# Fitting a helical minibinder to an Lrp/AsnC regulator

The site on this bacterial Lrp/AsnC family transcriptional regulator poses a problem of mixed chemistry. Hydrophobic side chains lie among charged groups, threonine hydroxyls and exposed backbone, so a binder must cover the oily patches without leaving polar groups stranded. All structures and binding effects described here are computed, and none has been measured.

Target sequence: MDRTDFEIIRHLQNNGRISNKTLAAEVGLAPSTCFERVKHLNDAGVIRGIHADIGLEFFGIGVQAMYFVGLSQHSREIVEKFQHDIEQIPEVRSIYLVSGQHDFLIHVAVKDTTHLRNLALDSFTLRPEVTRFETVIIFDHSRKFDLPNYSG

Starting binder: GPETPEEKARQKELGKEIKPLMKEIRKLLEKAERILRETGDKEEVRRIIDQIFKLIDENLEVMKEYFKDDKDPLSFIINKIIELSAELSN

Structure prediction before any mutation:
């Protein structure tokens, strides 16, 4: 990737619906050249997707939380099965395999605290492999889309 | 940022409502723990737990505003109740 490719990515990170005409103008390319560069970034797997950022309140989501989960055993089979199972849970937004006293951080989005408790029981604490379980309520979060470029 | 005088006044106003509510929730939690320890009456304990979550859910936005700068008390109560709920399932 060259400097122009990184400028294309910077614009797309901030506006995934930017028109090719506008993008080309912003980075100083002919429209056809910009189109081919964006196509190459997609085909190479540099751009992995474009998604809407949706206001959760419009879906009746009143509570977000992070579950901290520790497993009894760390065999590959147990960890992979657990991860596969929780990936199927609709309330689960993100899954992080981590170091430390817990094995997973799991971001969930639910209707209310009653739902949070029921999800915790039904999908986590009743599992025999789960030996540590804590939750914290997420009061607010912010997300930045621009990536720092360390590739030199 | 630094808390303004208006924010301090709002917190004091919220505290008039939220502090008694948290005291009631702690008393309900202590009652549920005592009943489970002394009688093992899981159905009464579940009923109390449901009552606590109903109180939290009915006041959740006000609680989030009040605990904005000190979130530990709400997280502690929720974690404690989830732990107690898991004990009922065993």
């Amino acid at each position: 990737m060259d400097r122009t490719d990184f400028e294309i990515i910077r614009h797309l990170q901030n506006n995934g619906r930017i028109s090719n005409k506008t993008l080309a103008a912003e980075v100083g390319l002919a429209p056809s050249t910009c189109f081919e560069r964006v196509k190459h970034l997609n085909d190479a797997g540099v751009i992995r997707g474009i998604h809407a950022d949706i206001g959760l309140e419009f879906f009746g989501i009143g509570v977000q939380a992070m579950y901290f989960v520790g497993l009894s055993q760390h065999s590959r089979e147990i960890v992979e099965k657990f991860q596969h199972d929780i990936e199927q849970i609709p309330e689960v937004r993100s899954i992080y395999l981590v170091s430390g006293q817990h094995d997973f951080l799991i971001h969930v989005a639910v209707k209310d605290t009653t739902h949070l408790r029921n999800l915790a029981l039904d999908s986590f604490t009743l599992r025999p492999e789960v030996t540590r379980f804590e939750t914290v309520i997420i009061f607010d979060h912010s997300r930045k889309f621009d990536l720092p470029n360390y590739s030199g | 940022g630094p808390e303004t005088p208006e924010e301090k006044a709002r917190q004091k106003e919220l505290g008039k409502e939220i502090k008694p509510l948290m005291k009631e929730i702690r008393k309900l939690l202590e009652k549920a723990e005592r009943i489970l320890r002394e009688t093992g009456d899981k159905e009464e304990v579940r009923r109390i737990i449901d009552q606590i979550f109903k109180l939290i859910d009915e006041n959740l936005e006000v609680m989030k505003e009040y605990f904005k700068d000190d979130k530990d008390p709400l997280s502690f109560i929720i974690n404690k109740i989830i732990e107690l709920s898991a004990e009922l399932s065993n």

The 90-residue binder meets the site with its second and third helices. They face a target helix running through T113, R117 and L126, a strand from F133 to I137, and the loop residue F139. Every swap is made in the binder, and each design is compared with the current lead, initially the starting sequence.

## 1. K64A

Binder K64, in helix 2, rests against target F139. With alanine there, the design comes out behind in the prediction. A64 still touches F139, but binder D57 loses its hydrogen bonds to target T114, and binder I56 leaves target T113. The long lysine may help seat the helix.

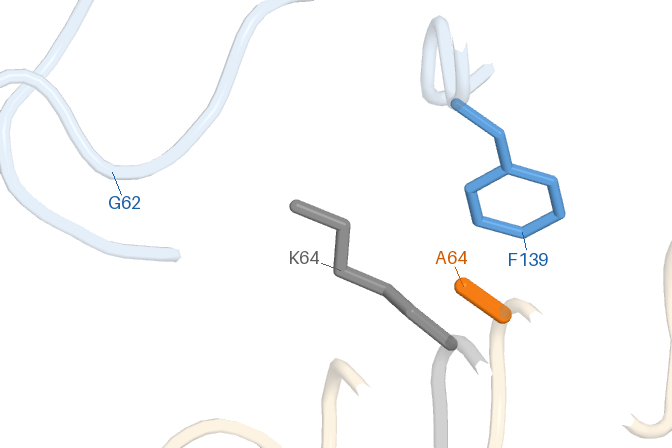
K64A beside target G62 and F139, with the old side chain gray, the new one orange and target residues blue. These views use one predicted model apiece and draw its polar contacts as dashes; only those that persist from model to model count as bonds in the text.

## 2. I56V

This swap shortens a helix 2 isoleucine that lies against target T113. The prediction is essentially unchanged. Valine keeps the contact and binder I78 also reaches T113, so the extra carbon seems dispensable.

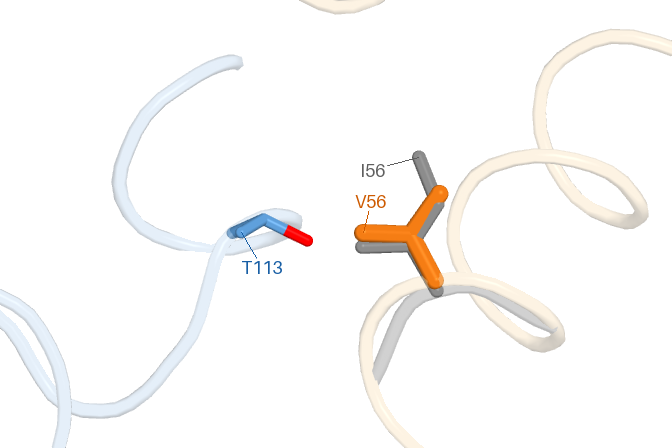
I56V with target T113.

## 3. E61P

Binder E61, in helix 2, only grazes target G62. Proline leaves the design level in the prediction. It makes no lasting target contact, and its usual tendency to disrupt helices brings no evident penalty.

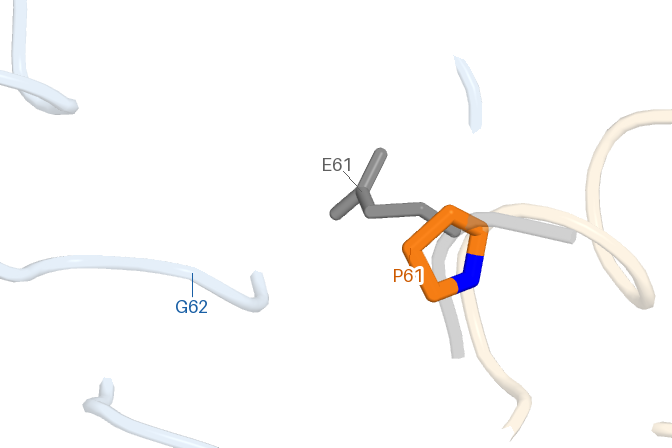
E61P near target G62.

## 4. I18V

I18 lies in binder helix 1, without any persistent target contact. The valine design ties with the current lead in the prediction. It too stays clear of the target, which probably explains the indifference.

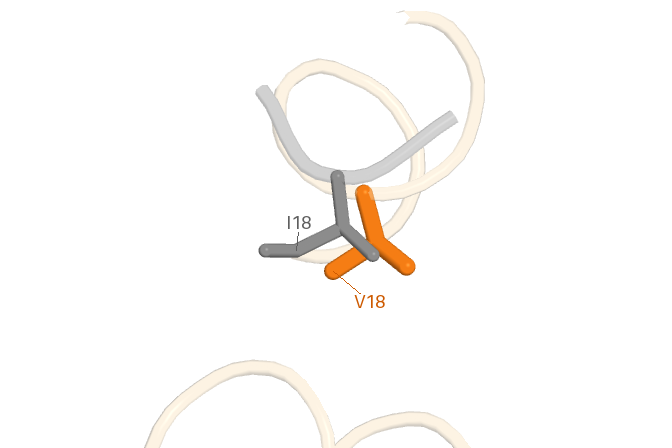
I18V, with no target residue near enough to draw.

## 5. S85E

In helix 3, binder S85 hydrogen-bonds to target R117 and lies against both R117 and L121. Glutamate comes out ahead in the prediction, and this design becomes the current lead.

E85 forms a salt bridge with R117 while retaining the L121 contact. The likely benefit is a second carboxylate for an arginine already paired with binder D50. Other changes may contribute: binder K64 and S75 gain hydrogen bonds to the target backbone at G62 and I137, respectively, and binder L60 moves from target T113 to target V63. Binder L74 and I82 lose their respective contacts with F139 and R117.

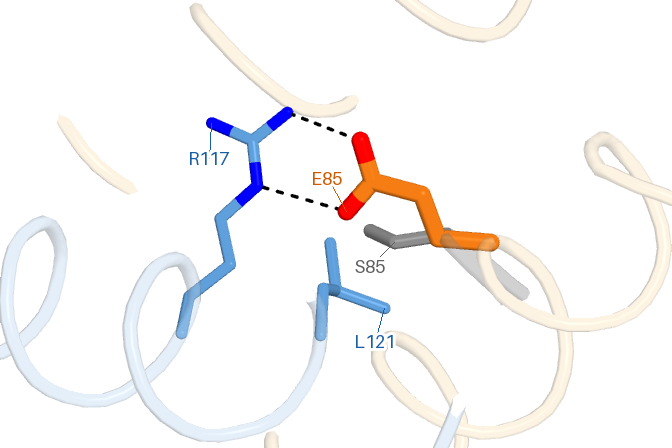
S85E with target R117 and L121.

## 6. I49L

Binder I49, in helix 2, brushes target R117. Its isomer leucine falls behind in the prediction. L49 is just as peripheral, and binder E85 even gains packing against R117, so the contacts do not explain the loss.

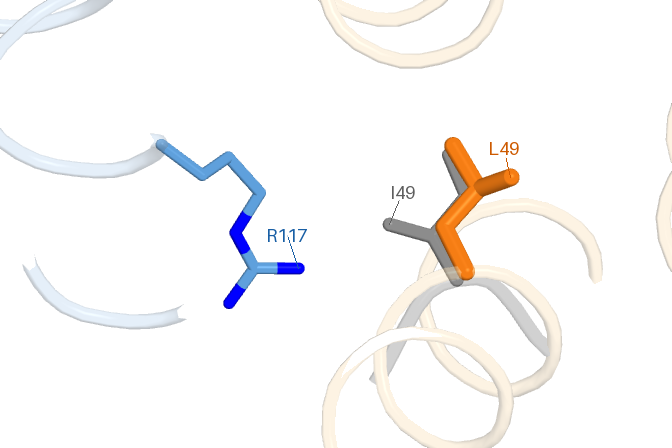
I49L beside target R117.

## 7. S89L

Near the end of helix 3, binder S89 makes only glancing contact with target L126. Leucine produces no real change in the prediction. It does settle against L126, but hydrophobic contact at this edge apparently adds little.

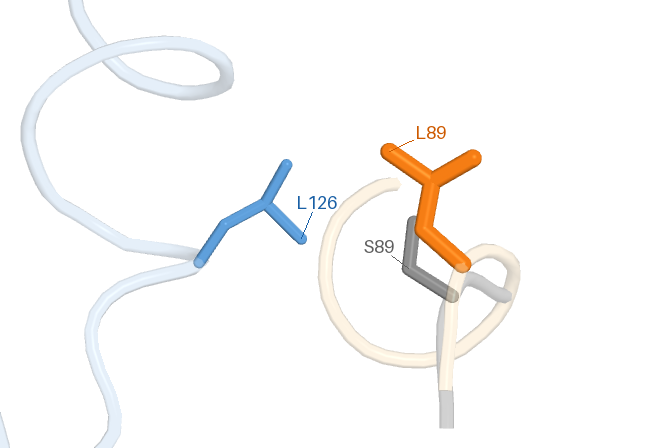
S89L with target L126.

## 8. A86N

Binder A86, in helix 3, lightly touches target L121 and T125. The asparagine design finishes level in the prediction. Its amide extends the faint contact to L126 but finds no hydrogen-bond partner on the target, which may be why nothing is gained.

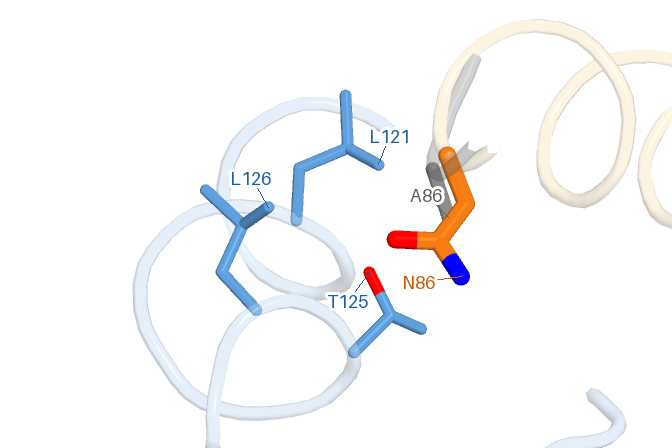
A86N among target L121, T125 and L126.

## 9. I49V

Binder I49, at the fringe of target R117, now becomes valine. The prediction holds steady, as does the marginal contact. Valine shares isoleucine's β-branching and leucine does not, so shape within the binder may matter here.

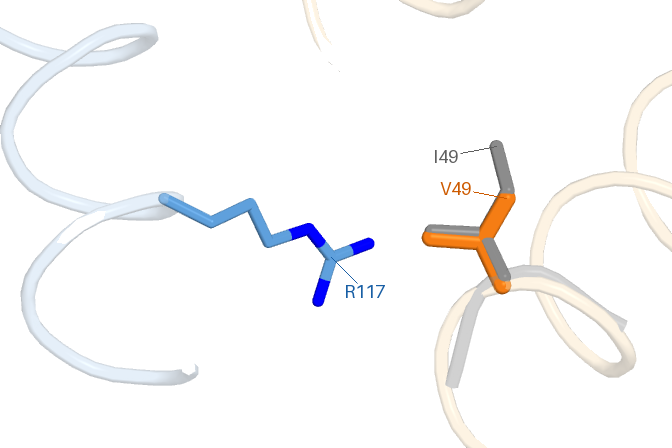
I49V beside target R117.

## 10. D72N

Binder D72, in helix 3, lies against target F139. Neutralizing it to asparagine makes no clear difference in the prediction. N72 has no steady hold on the target, suggesting that neither the charge nor the contact contributes much.

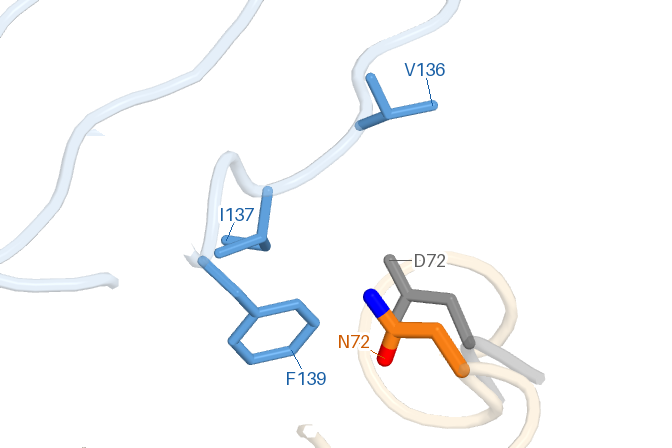
D72N near target V136, I137 and F139.

## 11. D57Q

Binder D57, in helix 2, hydrogen-bonds to the side chains and backbone of target T113 and T114, while sitting close to the like charge of D112. With glutamine, the design comes out far behind in the prediction.

Q57 removes the charge opposition and still bonds to T113, but loses both kinds of bond to T114. Binder K64 also releases the backbone of target G62, and nearby packing rearranges. The two threonines begin a target helix, where free backbone NH groups suit a compact anion. Aspartate probably caps this helix better than a longer, neutral amide can.

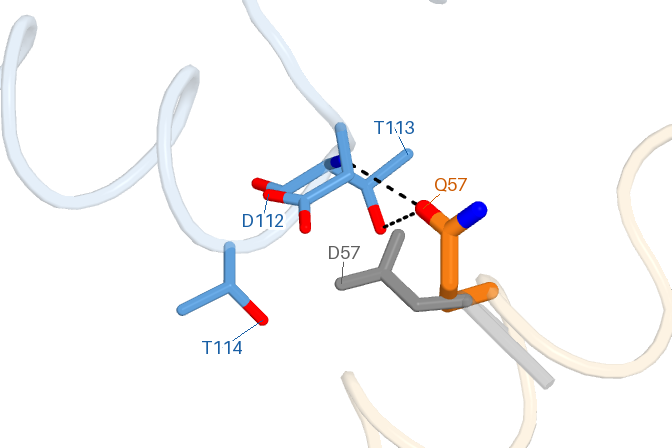
D57Q with target D112, T113 and T114.

## 12. S75W

Binder S75, in helix 3, hydrogen-bonds to the backbone of target I137. Tryptophan moves the design ahead in the prediction, making it the current lead, with E85 retained.

W75 trades that bond for packing and a hydrogen bond with target E134. Binder L60 returns from target V63 to T113, while binder K64 loses its bond to target G62 and binder I78 leaves T113. The indole may help by covering the strand, although the accompanying rearrangement could matter as much.

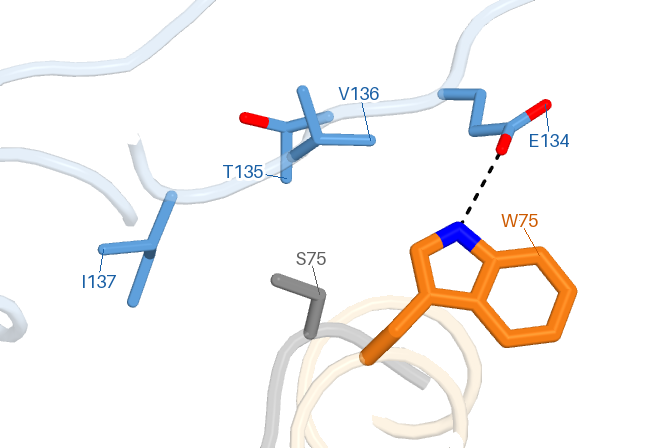
S75W along target E134, T135, V136 and I137.

## 13. K64A

Binder K64 still lies against target F139 when alanine is tested in this newer background. The design comes out behind in the prediction. A64 keeps the contact and nothing else shifts, so lost hydrogen bonds cannot explain both results. Lysine's greater reach or its charge may be what counts.

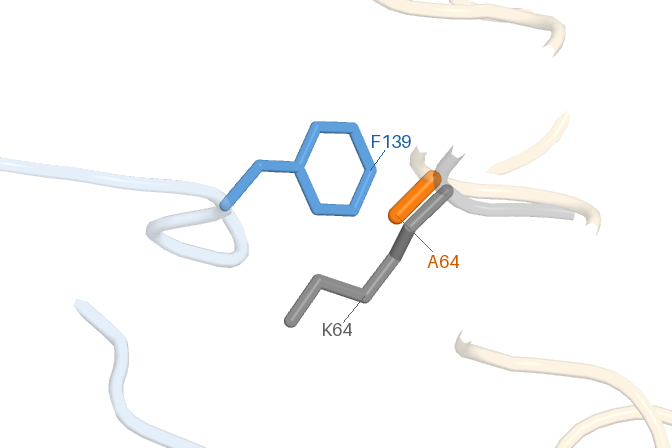
K64A with target F139.

## 14. W75D

Aspartate replaces binder W75, which packs against and hydrogen-bonds to target E134. The two designs are about even in the prediction, and tryptophan stays. D75 merely skims target T135, V136 and I137. The indole's contacts therefore seem inessential, and cannot by themselves explain its advantage over serine.

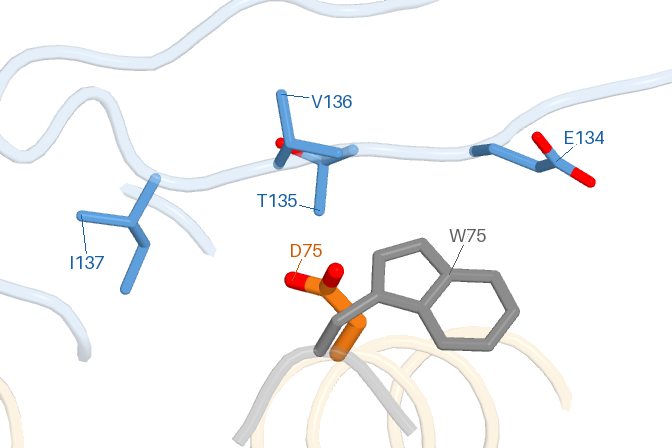
W75D along target E134, T135, V136 and I137.

## 15. F76E

Binder F76, in helix 3, has no sustained contact with the target. Glutamate puts the design behind in the prediction. E76 makes no such contact either, but neighboring W75 loses its bond to target E134, and binder L60 and K64 turn toward target V63 and G62. Replacing an aromatic ring with a charge plausibly disturbs the binder's own packing.

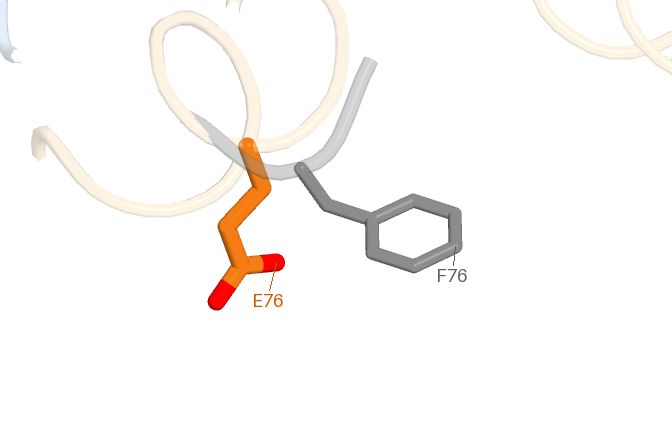
F76E, with no target residue close enough to show.

## 16. D57N

Asparagine, nearly identical in size, replaces binder D57 at its hydrogen bonds with target T113 and T114. This design lands far behind in the prediction. N57 escapes the like charge of D112 and keeps most of the bonds, losing the one to the T114 backbone. Both amides thus give up that bond and the negative charge, which supports the inference that this helix end needs a carboxylate.

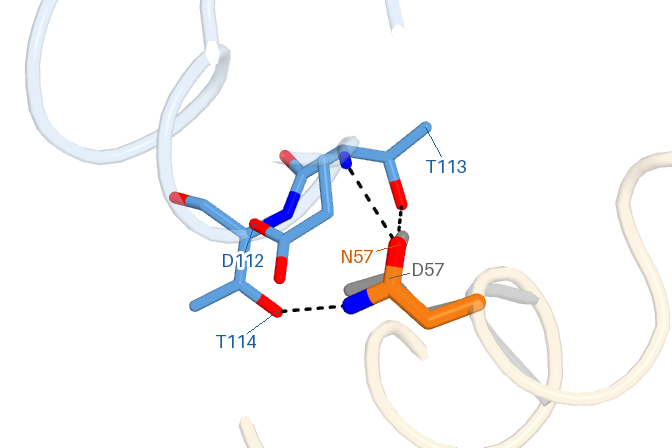
D57N with target D112, T113 and T114.

## 17. A86T

In the current lead, binder A86 sits against target T125. Threonine comes out ahead in the prediction and is carried forward. T86 preserves the packing and adds a hydrogen bond to T125. Its short side chain probably places a polar group where asparagine, in an earlier background, did not.

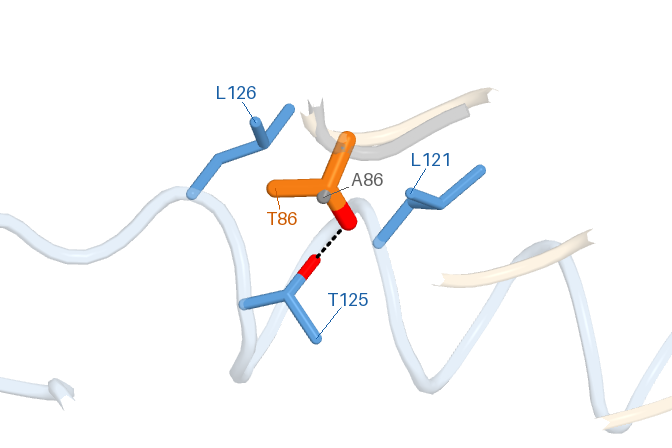
A86T with target L121, T125 and L126.

## What the target asks of a binder

The best design combines S85E, S75W and A86T, and comes out far ahead of the start, with a confidently predicted interface.

Final binder: GPETPEEKARQKELGKEIKPLMKEIRKLLEKAERILRETGDKEEVRRIIDQIFKLIDENLEVMKEYFKDDKDPLWFIINKIIELETELSN

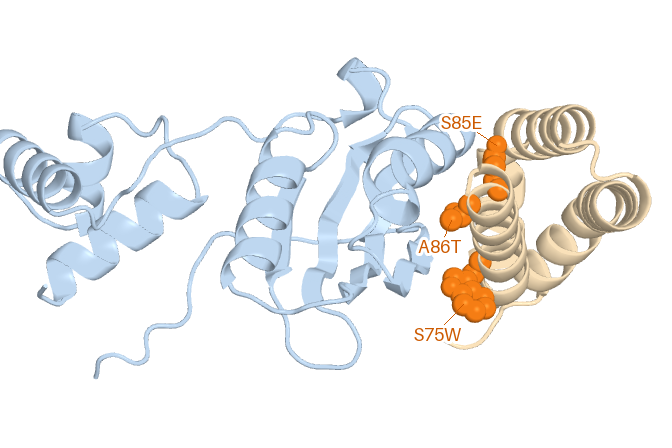
The final complex, with the target pale blue, the binder pale orange and side chains that differ from the start as orange spheres.

The predictions favor aspartate at binder position 57, facing target T113 and T114 despite nearby D112. They favor glutamate at 85, joining binder D50 around target R117, and threonine at 86 to pair with target T125. Lysine is preferred to alanine at 64, while tryptophan and aspartate fare similarly at 75.

Several untested binder residues complete the modelled interface. F53 covers target T113, T114 and R117, I78 meets I137, I82 meets A120 and F133, and N79 bonds to the T135 backbone.

The predictions argue most strongly against an amide at binder position 57, and also against alanine at 64, leucine at 49 and glutamate at 76. They offer no clear reward for added hydrophobic bulk at 89.